The target is a galectin from Amniota, possibly a single domain of it, and belongs to a family of sugar-binding proteins. The site lies mostly across beta strands, where aromatic side chains mix with charged ones, and takes in some neighbouring loop residues.

Target sequence: MAASSRSQTMMGPPTFNPPVPFTTKLHGGLTARRTIIIKGYVLPTAKSFAINFKVGSSGDLALHINPRMGEGAVVRNTCVRGSWGSEERKIAHNPFGPGQFFDLSIRCGTDRFKVYNNGQHLFDYSHRLPAFQTVDTLEINGDVTLSYVQV

Starting sequence of the 63-residue minibinder: LKYRPKKPLEEMTEAERDEYQYLEDNIIYHVYLLKKGKAGGMASLTPIEQAFYRQLLRYLAAQ

In silico complex, binder last:
């Protein structure tokens, strides 16, 4: 029996131990069913870090995920033409303590992002940019080290 | 390495499906950890990799 062929949509190989700040292209843009995997470590002295799903041509952020260690919060928002929308902060639990490892899966669905840590659901984020396929850039910056990113 | 469901997907809770999906999404990373850890032991892994490797081994031992 011939083995199933691999998916026709080729994503690049995973990036091991990328530097921070980290920027990479999402080839083909965000699509429904696309999953972004981010594994890392929050520095013991961390103040904050951010994961940005960005429209490279405009700089707009479809999703900004911003853990803030001083506030004990994980802030999510959208930024369009320099203007931030309403923050969302409700979360099942906060896995981003100083000195903690994290293992994020960020799934792009037709209606919303679904975000998990270690396979456990953290929060959803409804799409505010309806043309989410124009999101073609992932940025990660701030007080973390990264072990693995797969887009 | 292949993760097999413990029961039909339609009998799983949402949390169980999420966990299964996590395992499927992370096969490449899990294969990498198993190969590196088997070849060179814990010392061959970075501290972050060691944490994930211990987690993976606990999961596999519970199967």
């Amino acid at each position: 029996m011939a083995a199933s062929s691999r998916s026709q949509t080729m994503m690049g190989p995973p990036t091991f131990n990328p530097p921070v700040p980290f920027t990479t292209k999402l080839h083909g843009g965000l699509t429904a069913r696309r999953t972004i995997i981010i594994k890392g470590y929050v520095l013991p002295t961390a103040k904050s870090f951010a994961i940005n799903f960005k429209v490279g041509s405009s700089g707009d952020l479809a999703l900004h995920i911003n853990p803030r260690m001083g506030e004990g919060a994980v802030v999510r928002n959208t930024c369009v033409r320099g203007s931030w929308g309403s923050e969302e902060r409700k979360i099942a639990h906060n896995p981003f303590g100083p000195g903690q490892f994290f293992d994020l899966s960020i799934r792009c669905g037709t209606d919303r992002f679904k975000v998990y840590n270690n396979g456990q659901h953290l929060f959803d984020y409804s799409h505010r940019l309806p043309a989410f396929q124009t999101v073609d850039t992932l940025e990660i910056n701030g007080d973390v080290t990264l072990s693995y990113v797969q887009v | 390495l292949k993760y097999r469901p413990k029961k039909p997907l339609e009998e799983m809770t949402e949390a169980e499906r999420d966990e299964y999906q996590y395992l499927e999404d992370n096969i490449i990373y899990h294969v990498y950890l198993l190969k590196k850890g088997k070849a060179g032991g814990m010392a061959s892994l970075t501290p972050i990799e060691q944490a994930f490797y211990r987690q993976l081994l606990r999961y596999l031992a519970a199967q």

The binder initially meets the site with two helices. The first lays D18, Q21, Y22, D25, N26, Y29 and Y32 along a track running from the target's Y116, past R107, D103 and K39, to F16. The second sets I48, A51 and F52 around the target's F101 and K39.

No experiment stands behind these structures or binding outcomes; all are computed predictions. At each step, a script makes several changes to the parent sequence, meaning the best design so far, and the result is compared with that parent.

## Step 1

Problem: What's the predicted binding outcome of D18Q+Y22H+Y29Q+I48M?

Solution: A large reduction, so the parent sequence stays. Binder Y22 normally hydrogen-bonds to target D103, and Y29 rests against target K39 and Y148. Replacing both tyrosines may undermine the first helix's hold, but the variant cannot be placed reliably, and no single change can be blamed.

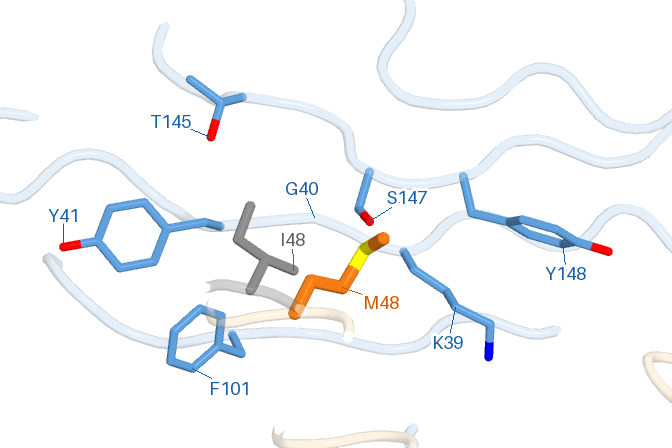
I48M overlaid on the parent's pose, with the old side chain gray, the new one orange, and target residues including Y41, F101 and S147 blue. These views use one predicted model apiece and draw its polar contacts as dashes; only those that persist from model to model count as bonds in the text.

## Step 2

Problem: Is the modelled effect of D18T+I28F+F52Y on affinity enhancing, neutral or detrimental?

Solution: Strongly detrimental, and the changes are dropped. T18 still touches target Y116. F28 settles against target P14, F16 and Y148, where isoleucine only grazes the surface, and Y52 adds hydrogen bonds to the target backbone at G40 and F102. These richer contacts do not explain the loss.

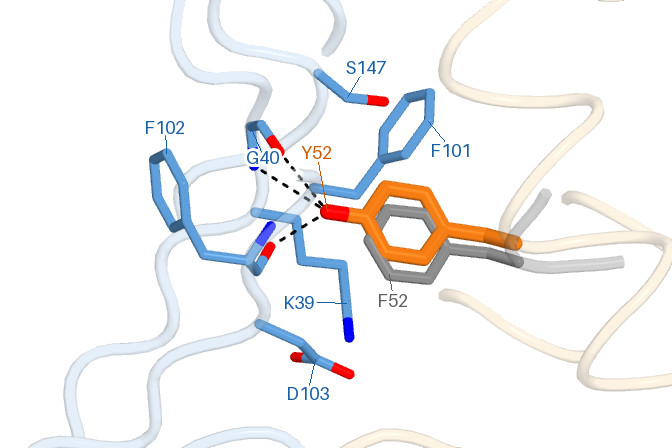
F52Y beside target K39, G40, F102 and D103.

## Step 3

Problem: In brief, please, what is the expected effect of D18V+N26K+Y29V+F52Y?

Solution: It is expected to diminish binding greatly and is discarded. No dependable binding arrangement emerges. The parent's N26 hydrogen-bonds to target K39, so a lysine there may bring like charges together, while valine offers much less surface than the binder's Y29.

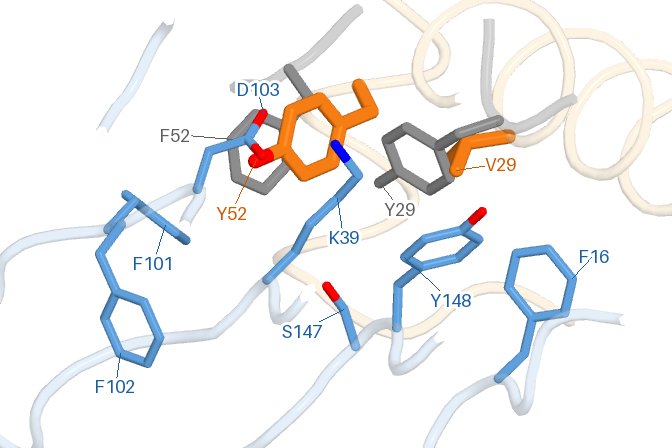
F52Y and Y29V with target K39, D103 and Y148.

## Step 4

Problem: What binding outcome is computed for D18W+N26W+A51V+F52W?

Solution: A steep reduction, leaving the parent sequence in place. Every change enlarges a side chain already touching the target, including the small A51 against target F101. Crowding is a plausible cause, though the modelled complex is too uncertain to show it.

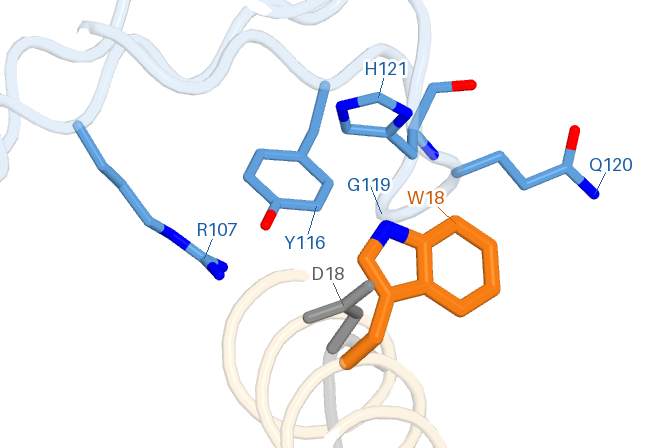
D18W superimposed on the parent's pose, near target R107, Y116 and H121.

## Step 5

Problem: How does D25E+Y32Q+I48V+Q55E classify for predicted affinity: enhancing, neutral or detrimental?

Solution: Highly detrimental, so nothing is kept. E25 preserves the salt bridge to target R107 and reaches target T35 and S105, while binder Q21 gains a hydrogen bond to that arginine. Q32 still meets target F16. However, V48 loses target Y41, and E55 gives up a faint contact with target N118. Thinner nonpolar packing, or added negative charge near target D103, may outweigh the polar gains.

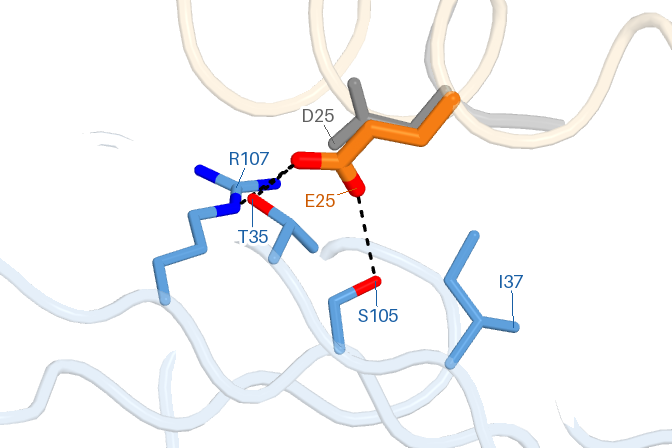
D25E among target T35, I37, S105 and R107.

## Step 6

Problem: Could you say briefly what E11Q+P47K+Q55K is expected to do to binding?

Solution: It is expected to enhance binding, and this variant becomes the parent sequence. Where Q55 only brushes target N118, the longer lysine donates a hydrogen bond to it. Position 11 stays off the interface, and K47 loses proline's slight touch on target F101. The new bond is the most visible explanation, but the changes arrive together and share the credit.

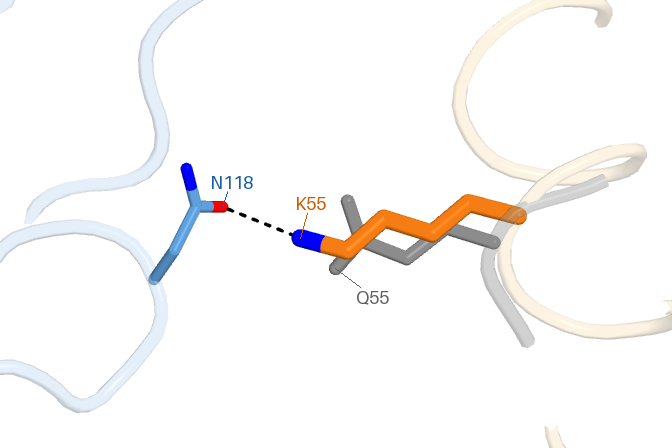
Q55K next to target N118.

## Step 7

Problem: What's the modelled binding outcome of D25E+V31I+K47D+F52L?

Solution: A large reduction, and the parent sequence stands. Binder V31 and K47 have no lasting target contacts, whereas D25 pairs with target R107 and F52 lies against target K39 and D103. That makes the latter positions likelier causes, although the variant has no trustworthy placement to confirm it.

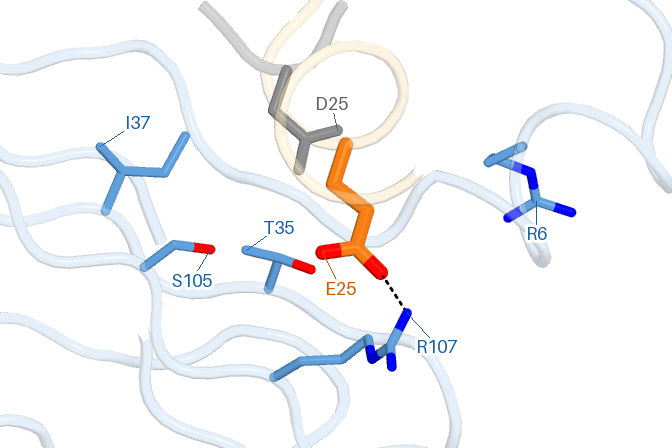
D25E with target T35, S105 and R107.

## Step 8

Problem: Would you class the computed effect of D25A+N26T+I27Q+I48M on affinity as enhancing, neutral or detrimental?

Solution: Severely detrimental, so it is set aside. A25 trades the salt bridge with target R107 for packing against I37 and a backbone hydrogen bond to Y148, both on the target. T26 loses the hydrogen bond to target K39, while M48 keeps isoleucine's partners. The binder shifts, pulling Q21 off target R107 and Y22 off target N118 and G119. This suggests that the polar pairs help align the first helix.

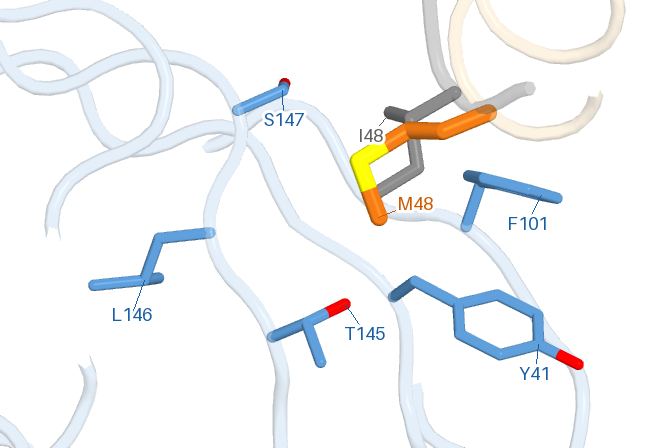
I48M against target Y41, F101, T145 and S147.

## Step 9

Problem: A short answer, if you would: how should R17K+D18E+E19Y affect binding?

Solution: It is expected to diminish binding sharply and is not adopted. In the parent sequence, R17 has no steady partner, D18 leans on target Y116, and E19 skims target G119. The variant finds no convincing position on the target, which those modest contacts do not explain.

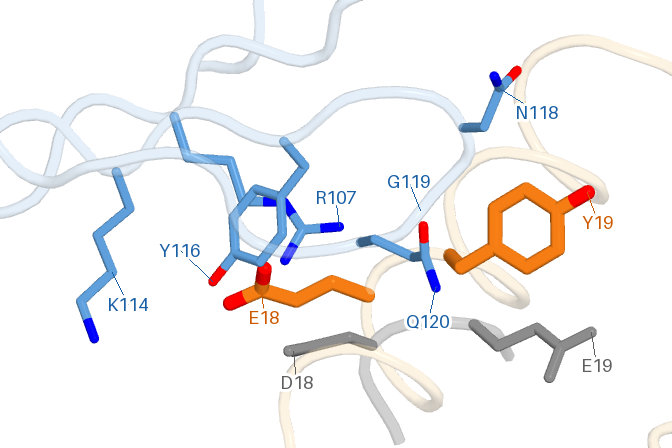
D18E and E19Y overlaid on the parent's pose, by target Y116, N118 and G119.

## Step 10

Problem: What binding outcome is predicted for Y22N+E24R+N26D+Y29N?

Solution: A major reduction, with no change of parent. Asparagines remove the rings that cover target D103, N118 and G119 from binder position 22, and target K39 and Y148 from position 29. The parent's Y29 also hydrogen-bonds to target S147. Lost packing is a reasonable inference, but the new contacts are uncertain.

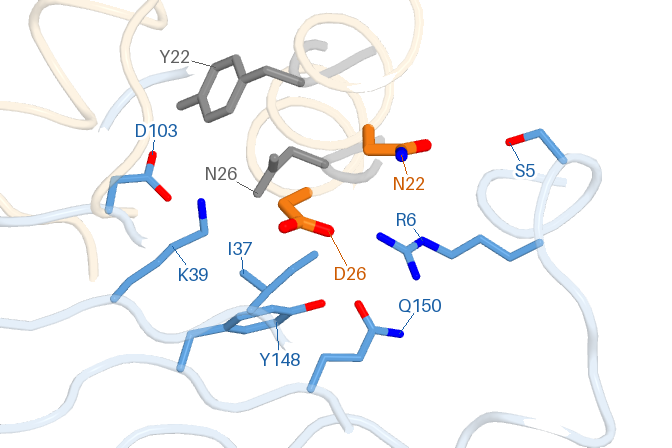
Y22N and N26D mapped onto the parent's pose, with target I37, K39 and D103.

## Step 11

Problem: Is Y22T+D25E+Y29F+T46V enhancing, neutral or detrimental for modelled affinity?

Solution: Very detrimental, and it is left behind. Threonine lacks the reach of binder Y22 toward target D103, and F29 lacks the hydroxyl available to bond with target S147. Either could matter, as could the longer acid facing target R107, but no reliable complex is available to distinguish them.

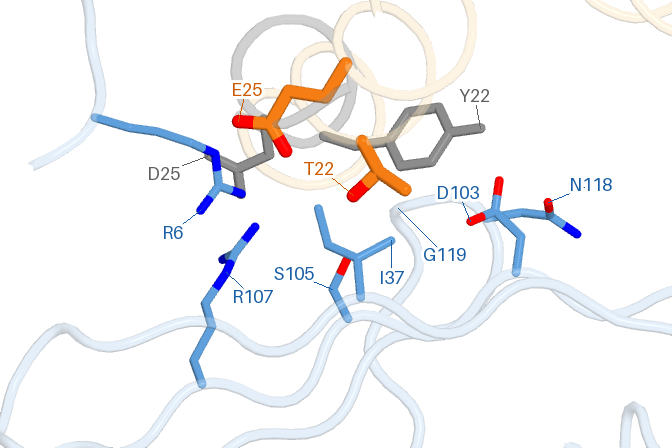
Y22T and D25E laid over the parent's pose, near target D103, R107 and N118.

## Step 12

Problem: What is the expected effect of D18E+I27A+L57M on binding?

Solution: It is expected to have no meaningful effect, so the parent sequence is retained. E18 rests on target Y116 as aspartate does, and binder positions 27 and 57 remain off the interface. Elsewhere, D25 loses its salt bridge to target R107, while K55 gains one to target D103 and F52 picks up target F101. These differences may roughly cancel.

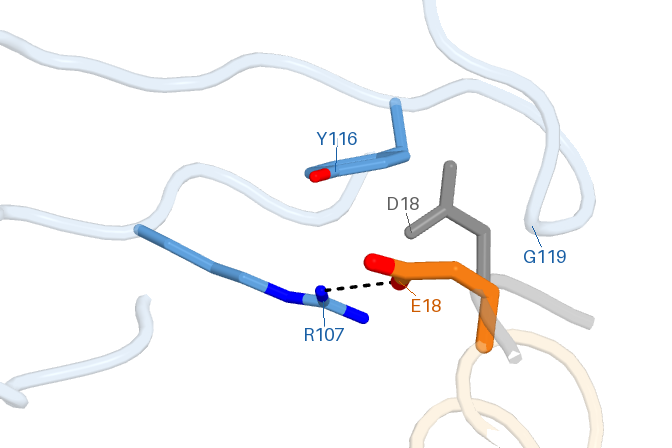
D18E beside target R107, Y116 and G119.

## Step 13

Problem: What's the computed binding outcome of E19T+T46D+K47W?

Solution: A large reduction, and the changes are discarded. The binder no longer docks in a well-defined way. Yet in the parent sequence E19 and T46 only graze target G119 and N17, respectively, and K47 has no stable partner. The contacts leave this result unexplained.

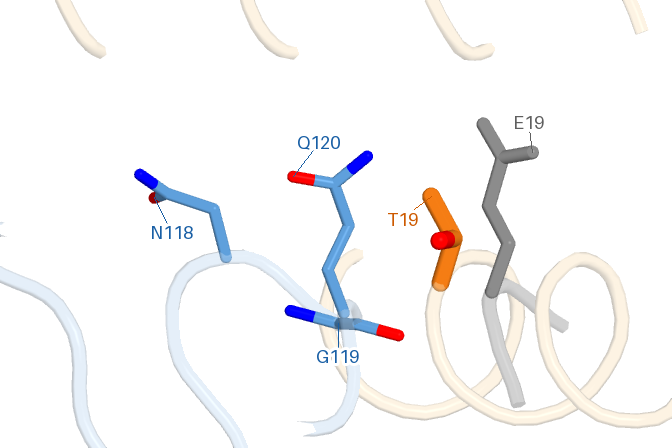
E19T superimposed on the parent's pose, alongside target N118, G119 and Q120.

## Step 14

Problem: Which describes the predicted effect of N26D+E49A+F52L on affinity: enhancing, neutral or detrimental?

Solution: Detrimental by a wide margin, so the parent sequence holds. Alanine cannot supply the side-chain hydrogen bonding of E49, whose partner is target N17, and leucine removes the flat ring against target K39 and D103. D26 could in principle pair with that lysine, but any benefit fails to rescue this combination, whose placement is unresolved.

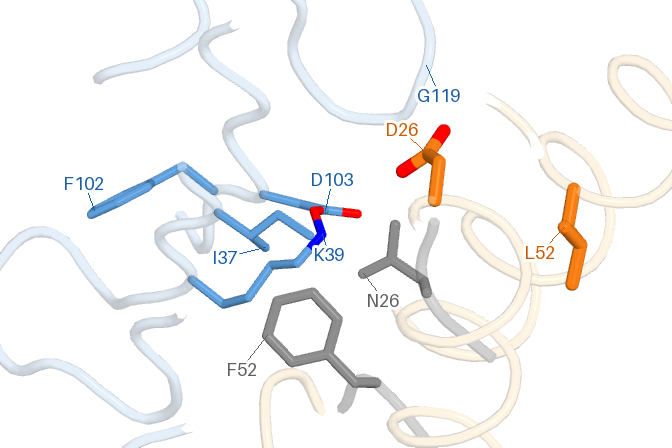
N26D and F52L around target I37, K39 and D103.

## Step 15

Problem: Briefly, if you please, what should D25F+Y32V+K55Y do to binding?

Solution: It is expected to diminish binding greatly and goes no further. The changes remove the acid paired with target R107, the ring on target F16 and the lysine bonded to target N118. Disturbing such widely spread contacts may be why no credible bound arrangement appears.

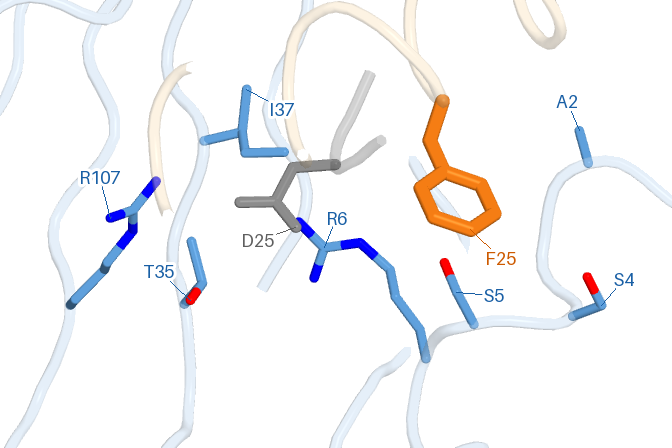
D25F placed on the parent's pose, with target T35, I37 and R107.

## Step 16

Problem: What binding outcome is modelled for D25E+I27E+F52D?

Solution: A steep reduction, so the parent sequence continues. F52D replaces an aromatic ring beside target D103 with a short acid, probably sacrificing packing and inviting repulsion despite nearby target K39. The variant's position is uncertain, and the other changes may contribute.

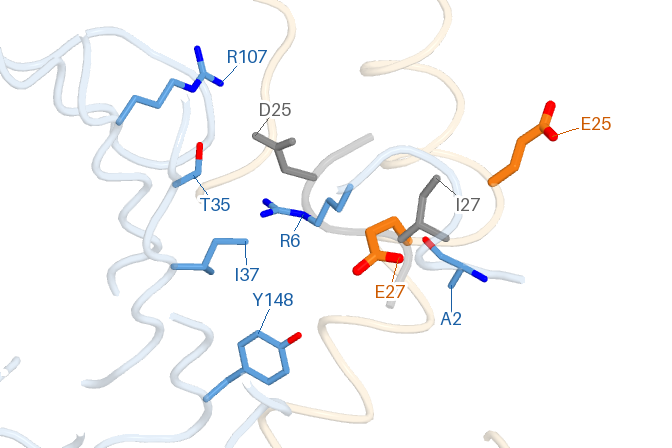
D25E and I27E overlaid on the parent's pose, near target I37, R107 and Y148.

## Step 17

Problem: For computed affinity, is R17K+D18E+E19Y+I28P enhancing, neutral or detrimental?

Solution: Enhancing, and all these changes enter the parent sequence. E18 keeps its packing on target Y116 and adds a hydrogen bond to it. Y19 lies against target G119, where the absence of a side chain can leave room for a ring. K17 makes no steady contact, and P28 gives up isoleucine's light touch on target P14, Y148 and Q150.

Step 9 makes the same changes to the same parent without I28P and fares far worse, so proline makes the difference in this combination. Its contacts do not show why. Proline often bends or interrupts a helix, and here it may help the first helix seat E18 and Y19.

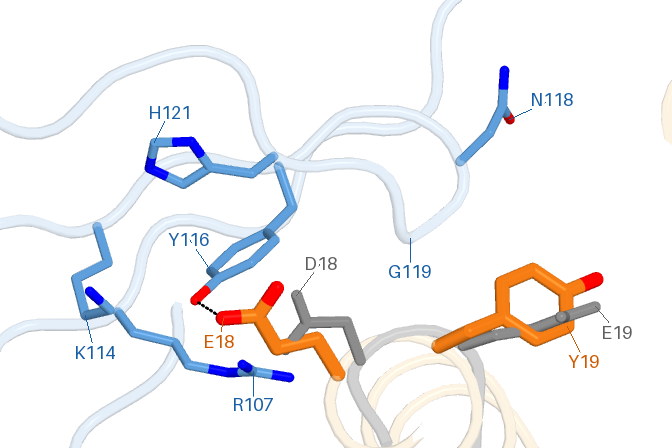
D18E and E19Y with target Y116, N118, G119 and H121.

## Step 18

Problem: May I have a short answer on the expected effect of Y22P+A51L+K55E?

Solution: It is expected to diminish binding severely and is not kept. Proline removes the ring and hydroxyl that binder Y22 presents to target D103, leucine may crowd target F101, and glutamate reverses the charge beside target N118. Without a dependable model of the complex, each remains only a possible cause.

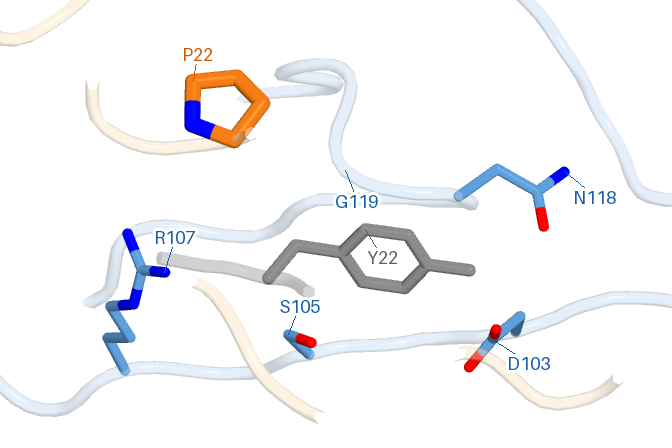
Y22P laid onto the parent's pose, by target D103, N118 and G119.

## What the target favors

The best design comes from step 17 and carries E11Q+R17K+D18E+E19Y+I28P+P47K+Q55K. It is predicted to bind far better than the start, and its interface is modelled with confidence.

Final sequence: LKYRPKKPLEQMTEAEKEYYQYLEDNIPYHVYLLKKGKAGGMASLTKIEQAFYRKLLRYLAAQ

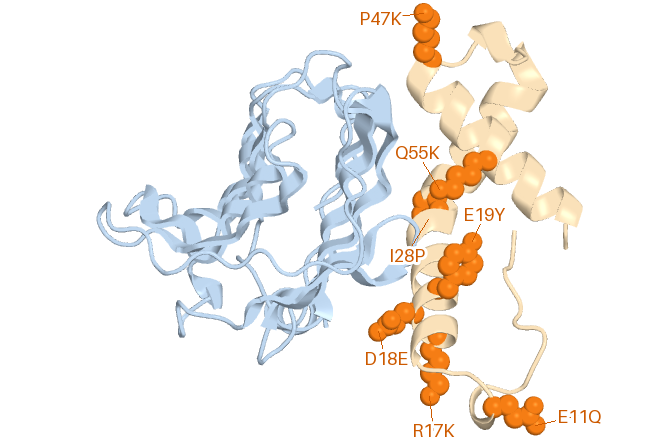
The whole final complex, with the target pale blue, the binder pale orange, and side chains that differ from the start as orange spheres.

On the first helix, the predictions favor aromatic rings interspersed with short polar side chains. Y22 bonds to target D103 and covers target N118 and G119, Y29 lies on target K39 and Y148, and Y32 meets target F16. Between them, D25 supplies an acid for target R107 and N26 an amide for target K39. On the second helix, they favor nonpolar packing: branched I48 and small A51 on target F101, and F52 against target K39 and D103.

The predicted gains leave that core intact and work around its edges. They include a lysine at binder position 55 for target N118, and a glutamate at 18 and tyrosine at 19 for target Y116 and G119, a pair that succeeds here only alongside P28.

The predictions argue against stripping the core's rings, enlarging several contact residues at once, or placing like charges beside target K39 or D103. Every variant that alters binder position 22, 25, 26, 29, 48 or 52 fares far worse, even with conservative replacements or extra contacts. Since those changes always come in groups, the case for preserving the core as a whole is stronger than the case for any one residue.